The target is a YbaB/EbfC family nucleoid-associated protein from unclassified Elusimicrobiota, or possibly one domain of it. Its site is largely helical, with adjoining loops, and mixes nonpolar side chains with charged and polar ones.

Target sequence: MFDKMKDMLELKKKAEQLKKELDGLKFASEDSLVKTEVNASLEVLAVEIKGDLDSLDKNKVQESIKENINKAFRNAQLEAAKRAMGMGF

Starting nanobody (VHH) sequence: QWQLVESGGGLVQAGGSLRLSCTASGFTGGLRVTGWYRQTAGNEREWVAFINGYGQTDYADSVKGRFTISRDNAKNTVYLQMNSLKPEDTAVYYCAALILNFSHPSLVVNSYWGQGTPVTVSS

Predicted structure:
């Protein structure tokens, strides 16, 4: 019979290692108005607005930020799952 | 409580096709990816395909171009269309769901598995 406490510690270490790996994996999405960057642990790392703010349509920029953040997160989600499986989760 | 039920396995000749189904219930919260694994006797489970809630997919190299994973949100069902089957595809196929919950500063990972559906591809 395996030691229950040792199994729980190994799972915690594995999750901590996975989290550290995911923190370091970056995903970007970009269009003509913005560039966004996130990591695989679901943090937004950067939002860059291209060009002169005075010349931009506010509503279009806001929608572009939202769309590009979500697109980058969708890609990050798949990679996070692949990494979790590779670690035997 | 998560429940996964697979169906659609069976015996098929090489070059043939099968469609597996995985119906899921109880999916709440967290990052969710659903997919398929397979296992032959005496070996570890091998990843086959994943799909997320947005319809994005990824495949193992051994099945790319032959297998297609898809999702029917109205039925809460994930499908694996297996074409051009080879004897090497013979395995028990498992549906799996992975939940990653990011709770600062920690990560909690849960995996859920179906009972498996056997697929035999004869030469």

Numbering is sequential along each chain and follows no antibody scheme. Initially, the binder's CDR1, CDR2 and framework Tyr37 meet the target helix from Arg74 to Met85. CDR3 shares that helix and also reaches target Leu18, Lys19, Leu22, Ser41, Leu42 and Phe89. All structures and outcomes here come from computational prediction, and none is measured in an assay.

Each variant is compared with the parent sequence, the best design up to that point.

## Variant 1

Substituting tyrosine 54 to asparagine in CDR2 ranks worse than the starting design, which remains the parent sequence. Tyr54 rests against target Arg74. The variant yields no reliable model of the complex, so the result cannot be traced to particular contacts.

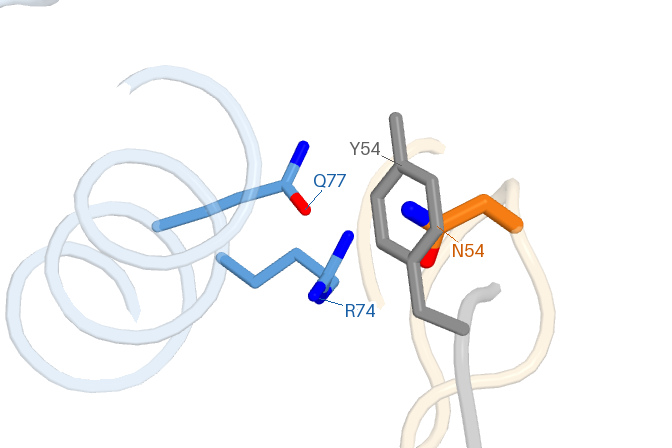
Tyrosine 54 (gray) to asparagine (orange), with target Arg74 and Gln77 in blue. Each close-up shows one of several predicted models, with close polar atoms joined by dashes; the description keeps to bonds found in a majority of the models.

## Variant 2

With proline 105 to threonine in CDR3, the modelled interface improves greatly, and the substitution is carried forward. Both residues only graze target Lys19, so local contacts do not explain the gain. Elsewhere, binder Val33 moves from target Gln77 to Met85, binder Tyr37 gains a hydrogen bond to the Met85 backbone, and binder Asn52 and Gln56 lose hydrogen bonds. Removing proline's backbone constraint may let the nanobody settle differently.

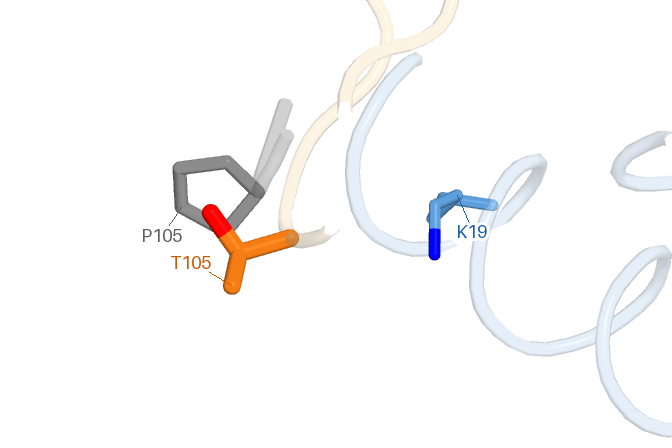
Proline 105 to threonine, beside target Lys19.

## Variant 3

Serine 106 to tyrosine, also in CDR3, ranks worse and is dropped. Like serine, the aromatic ring makes only marginal contact with target Lys19, while binder Phe102 loses its packing on that lysine. The added bulk may disturb the loop without finding a surface to cover.

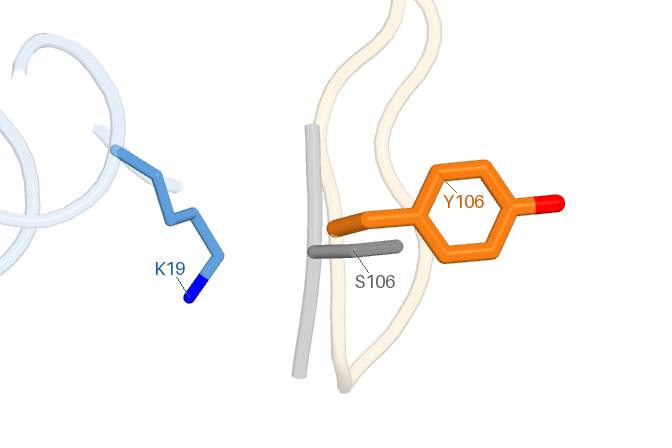
Serine 106 to tyrosine, beside target Lys19.

## Variant 4

On changing valine 109 to leucine in CDR3, the modelled interface deteriorates sharply, so valine stays. Val109 packs against target Phe89, whereas the variant cannot be placed with confidence. Since both side chains are hydrophobic, valine's shorter, beta-branched shape may be what matters.

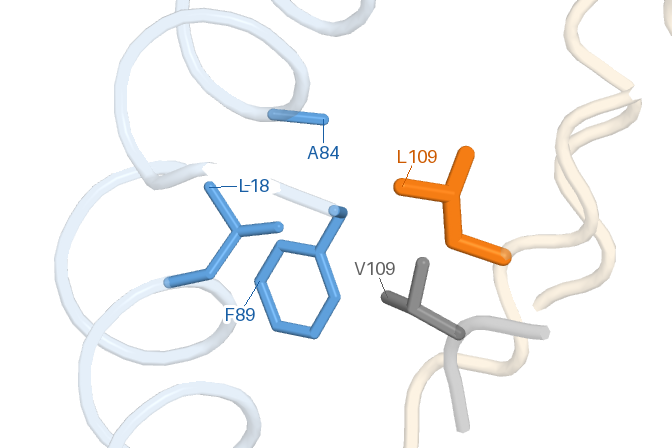
Valine 109 to leucine, with target Leu18, Ala84 and Phe89.

## Variant 5

Threonine 105 to tyrosine ranks worse than the parent sequence and is not kept. Contact with target Lys19 remains slight, but binder Val33 and Trp47 lose their packing on target Met85, and binder Tyr37 loses its hydrogen bond there. This suggests that position 105 acts indirectly, through the seating of the nanobody.

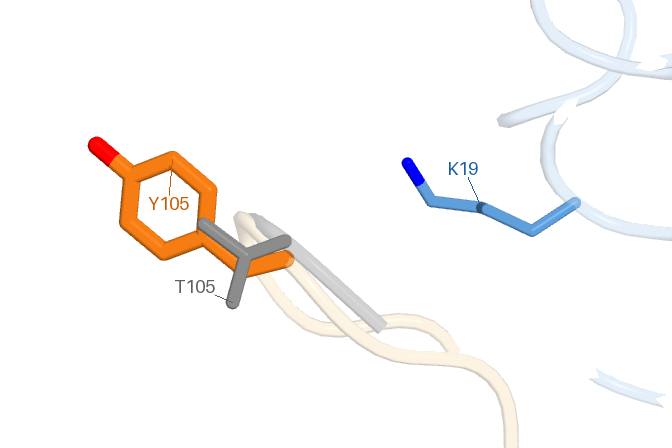
Threonine 105 to tyrosine, near target Lys19.

## Variant 6

Glutamine 56 to lysine in CDR2 ranks far worse, leaving the parent sequence unchanged. Gln56 hydrogen-bonds to the backbone of target Arg74 and lies against Leu78. Lysine keeps only the Leu78 contact. The missing bond is a plausible cause, perhaps compounded by placing a positive charge near the arginine.

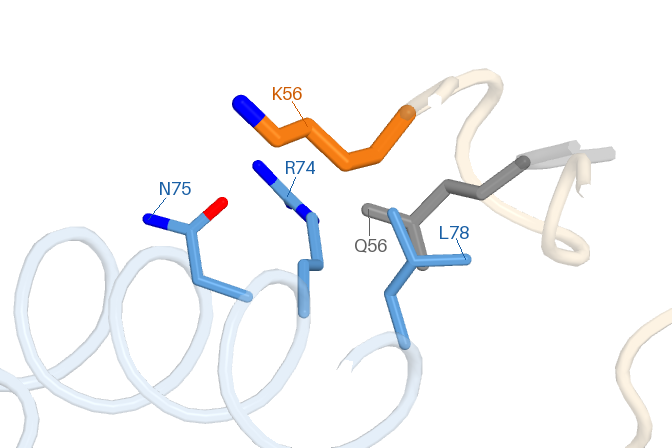
Glutamine 56 to lysine, with target Arg74, Asn75 and Leu78.

## Variant 7

After substitution of threonine 105 to alanine, the modelled interface deteriorates, and threonine is retained. Alanine likewise just brushes target Lys19, and the same three interactions with target Met85 disappear as with tyrosine. Removing proline is apparently only part of the effect, since threonine outranks both a smaller and a larger residue.

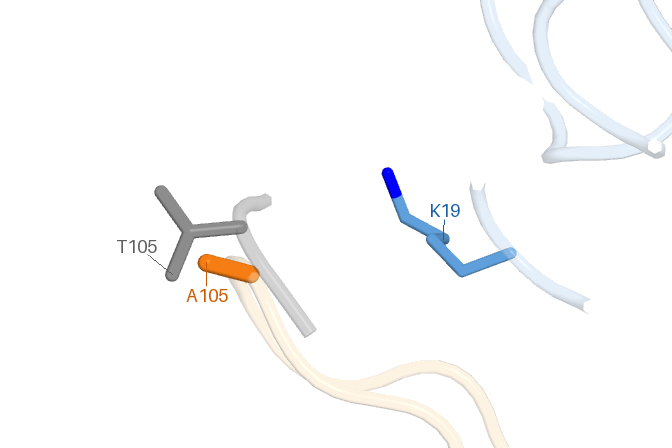
Threonine 105 to alanine, near target Lys19.

## Variant 8

Serine 111 to alanine in CDR3 ranks far worse and is discarded. Ser111 packs against target Phe89 and hydrogen-bonds to its backbone. Alanine, lacking the hydroxyl, scarcely reaches Phe89 or Met85, and several other contacts with target Met85 also vanish. The hydrogen bond probably helps hold the target's C-terminal end against the binder.

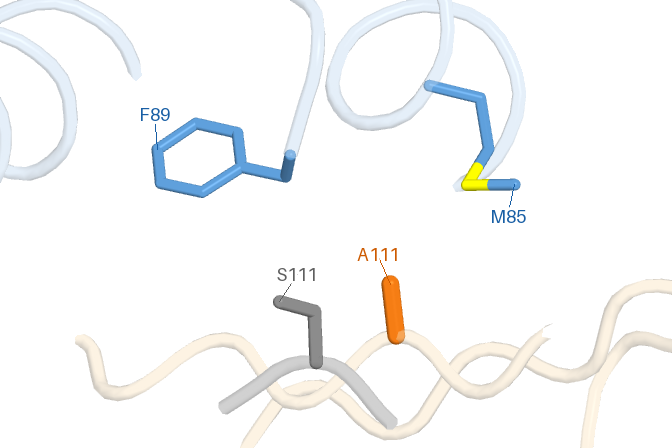
Serine 111 to alanine, with target Met85 and Phe89.

## Variant 9

With glutamine 56 to glutamate, the modelled interface deteriorates markedly, so glutamine stays. Glutamate forms a salt bridge with target Arg74 but gives up the backbone hydrogen bond and the contact with target Leu78. As both charges fare poorly, the position seems to favor the neutral amide, which can donate a hydrogen bond where a carboxylate cannot.

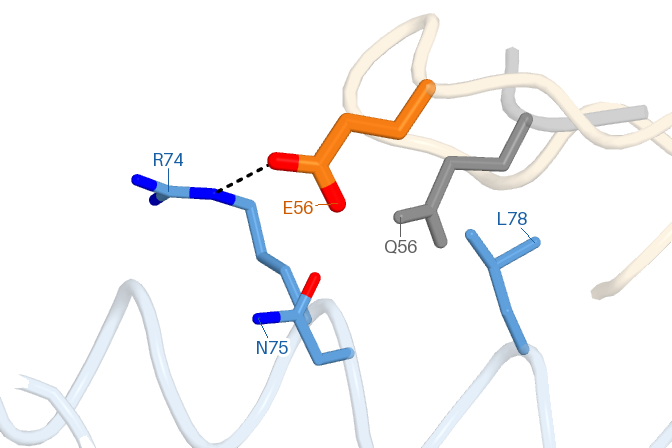
Glutamine 56 to glutamate, with target Arg74, Asn75 and Leu78.

## Variant 10

Serine 103 to arginine in CDR3 ranks about level with the parent sequence and is not adopted. Neither residue makes more than glancing contact with target Lys19, consistent with a peripheral position that has room for a long, charged side chain.

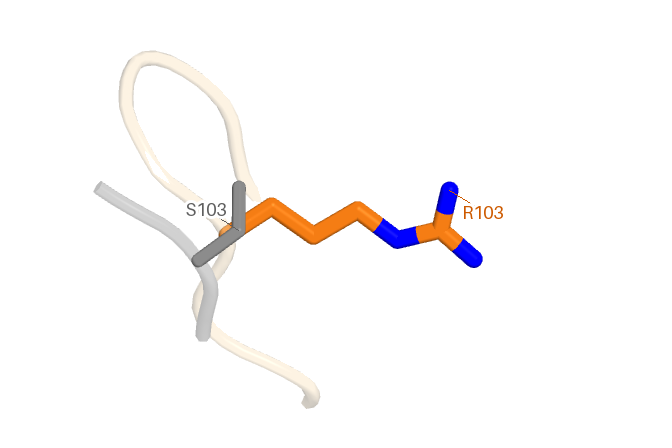
Serine 103 to arginine, with no target residue close enough to show.

## Variant 11

Changing serine 111 to leucine ranks far worse, and serine is kept. The prediction gives no dependable placement for this variant. Leucine has no hydroxyl to reproduce serine's hydrogen bond to target Phe89, a likely handicap shared with alanine.

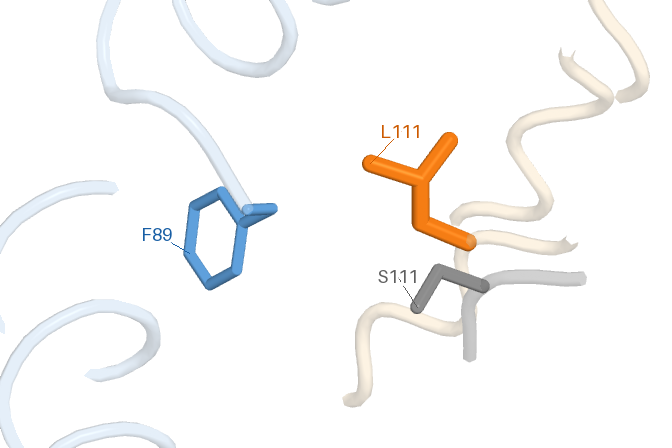
Serine 111 to leucine, beside target Phe89.

## Variant 12

Tyrosine 54 to asparagine, now made alongside Thr105, ranks better and enters the parent sequence. Asparagine preserves tyrosine's hydrogen bond to target Gln77 while shedding the ring's packing on Arg74 and Gln77. Binder Trp47 gains contact with target Lys82, and binder Trp113 with target Phe89. A compact polar residue appears sufficient here. The same substitution ranks worse alongside Pro105, so its effect depends on the rest of the sequence.

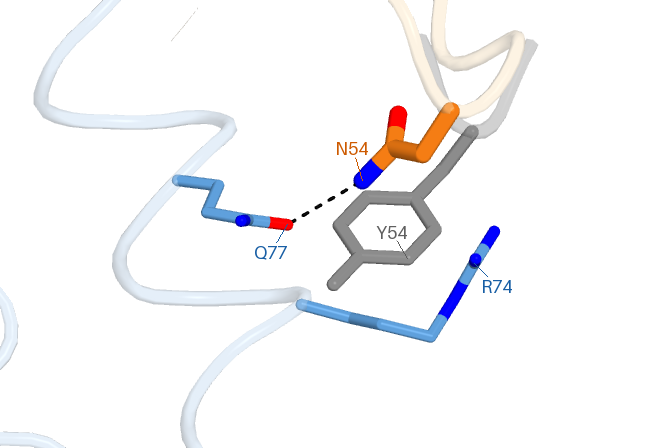
Tyrosine 54 to asparagine, with target Arg74 and Gln77.

## Variant 13

Serine 111 to leucine, repeated with Asn54 present, ranks far worse and is set aside. The binder shifts position, and Leu111 meets target Met8 instead of Phe89. Binder Val33 loses its packing on target Met85, and binder Tyr37 its hydrogen bond there, supporting an anchoring role for Ser111.

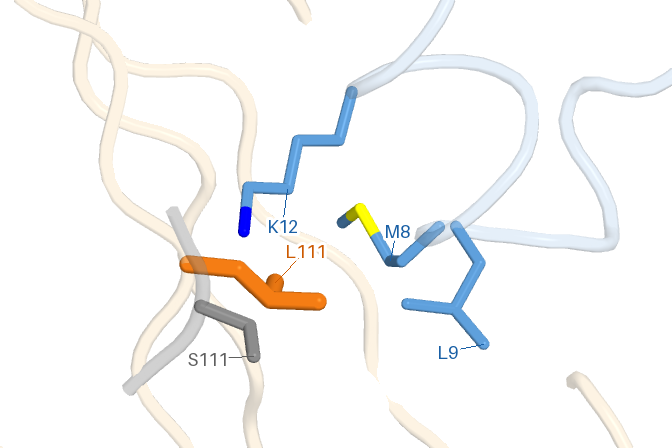
Serine 111 to leucine, with the old binder overlaid on the new pose and target Met8, Leu9 and Lys12 shown.

## Variant 14

With asparagine 52 to isoleucine in CDR2, the modelled interface improves, and this variant becomes the parent sequence. Asn52 only skims target Gln77, Leu78 and Ala81, whereas isoleucine packs against Gln77. Its branched hydrocarbon may fit the aliphatic part of that glutamine, outweighing a lost contact between binder Tyr37 and target Gly88.

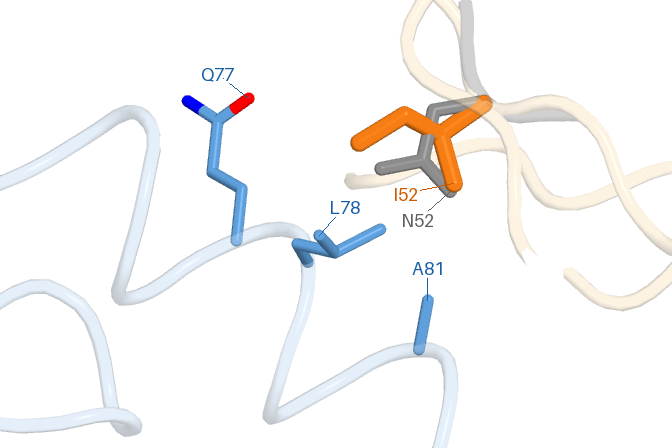
Asparagine 52 to isoleucine, with target Gln77, Leu78 and Ala81.

## Variant 15

Asparagine 101 to phenylalanine in CDR3 leaves the ranking essentially unchanged, and asparagine remains. Neither residue contacts the target consistently, so the extra hydrophobic surface apparently goes unused.

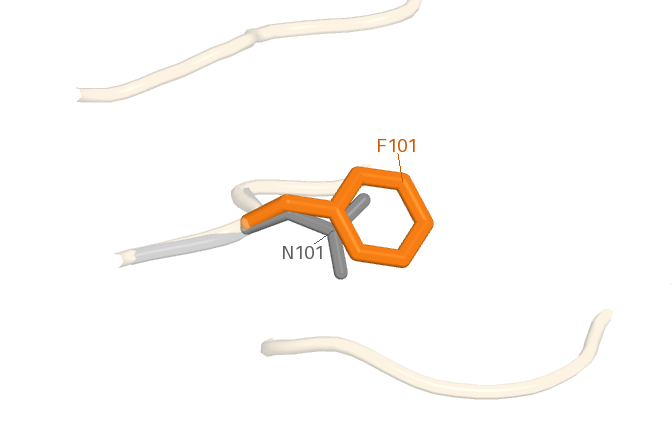
Asparagine 101 to phenylalanine, with no target residue near enough to draw.

## Variant 16

Leucine 98 to glycine in CDR3 ranks worse and is not carried forward. Leu98 covers target Ala84 and Met85, while glycine makes no lasting contact. Binder Ser111 and Trp113 also lose their hydrogen bonds to the backbone of target Phe89, although binder Tyr37 gains one. Leucine probably both fills this nonpolar patch and supports the neighboring contacts.

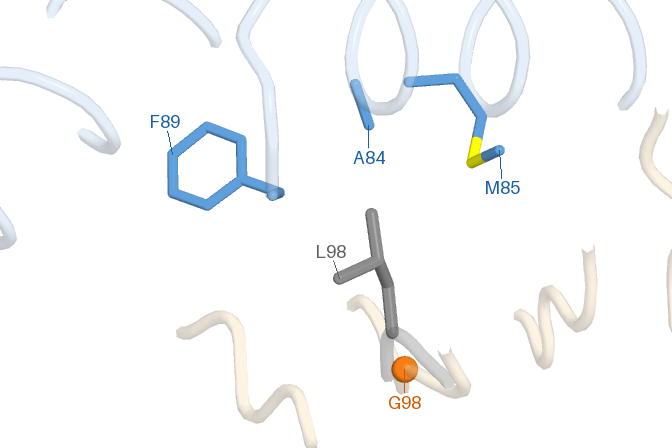
Leucine 98 to glycine, with target Ala84, Met85 and Phe89.

## The resulting design

The best design is variant 14, which combines proline 105 to threonine, tyrosine 54 to asparagine and asparagine 52 to isoleucine. It ranks far better than the start, and its interface is predicted with confidence.

Final sequence: QWQLVESGGGLVQAGGSLRLSCTASGFTGGLRVTGWYRQTAGNEREWVAFIIGNGQTDYADSVKGRFTISRDNAKNTVYLQMNSLKPEDTAVYYCAALILNFSHTSLVVNSYWGQGTPVTVSS

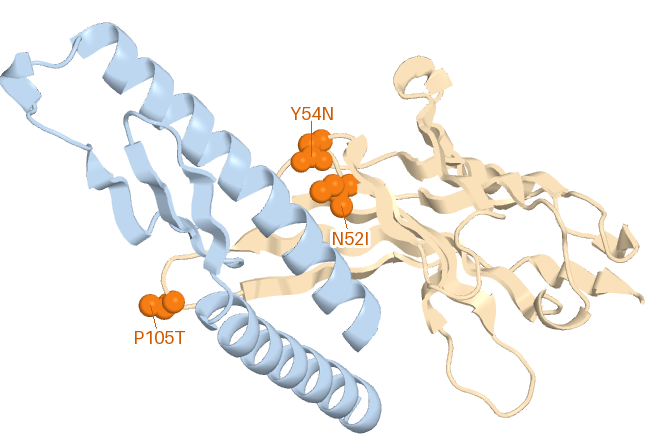
The final complex, with the target in pale blue, the binder in pale orange and side chains that differ from the start as orange spheres.

## What the predictions favor

The predictions favor nonpolar packing around target Ala84, Met85 and Phe89, secured by hydrogen bonds to the target backbone. On the binder, this means leucine at 98, compact valine at 109 and the small hydroxyl side chain of serine at 111. Along target Arg74 to Leu78, they favor a neutral glutamine at binder position 56, hydrophobic isoleucine at 52 and, with Thr105 present, asparagine at 54. Threonine is the best residue tried at 105, despite making little contact itself.

Other contacts are modelled but untested by substitution. The binder's aromatic Tyr37, Trp47 and Phe50 gather on target Met85, and its Trp113 meets target Phe89. Binder Asp58 pairs with target Lys82, while binder Phe102 and Leu107 cover target leucines 18, 22 and 42.

Changes to avoid in the binder are either charge at 56, loss of the hydroxyl at 111, leucine at 109, glycine at 98 and tyrosine at 105 or 106. The larger side chains tried at 101 and 103 bring no predicted benefit.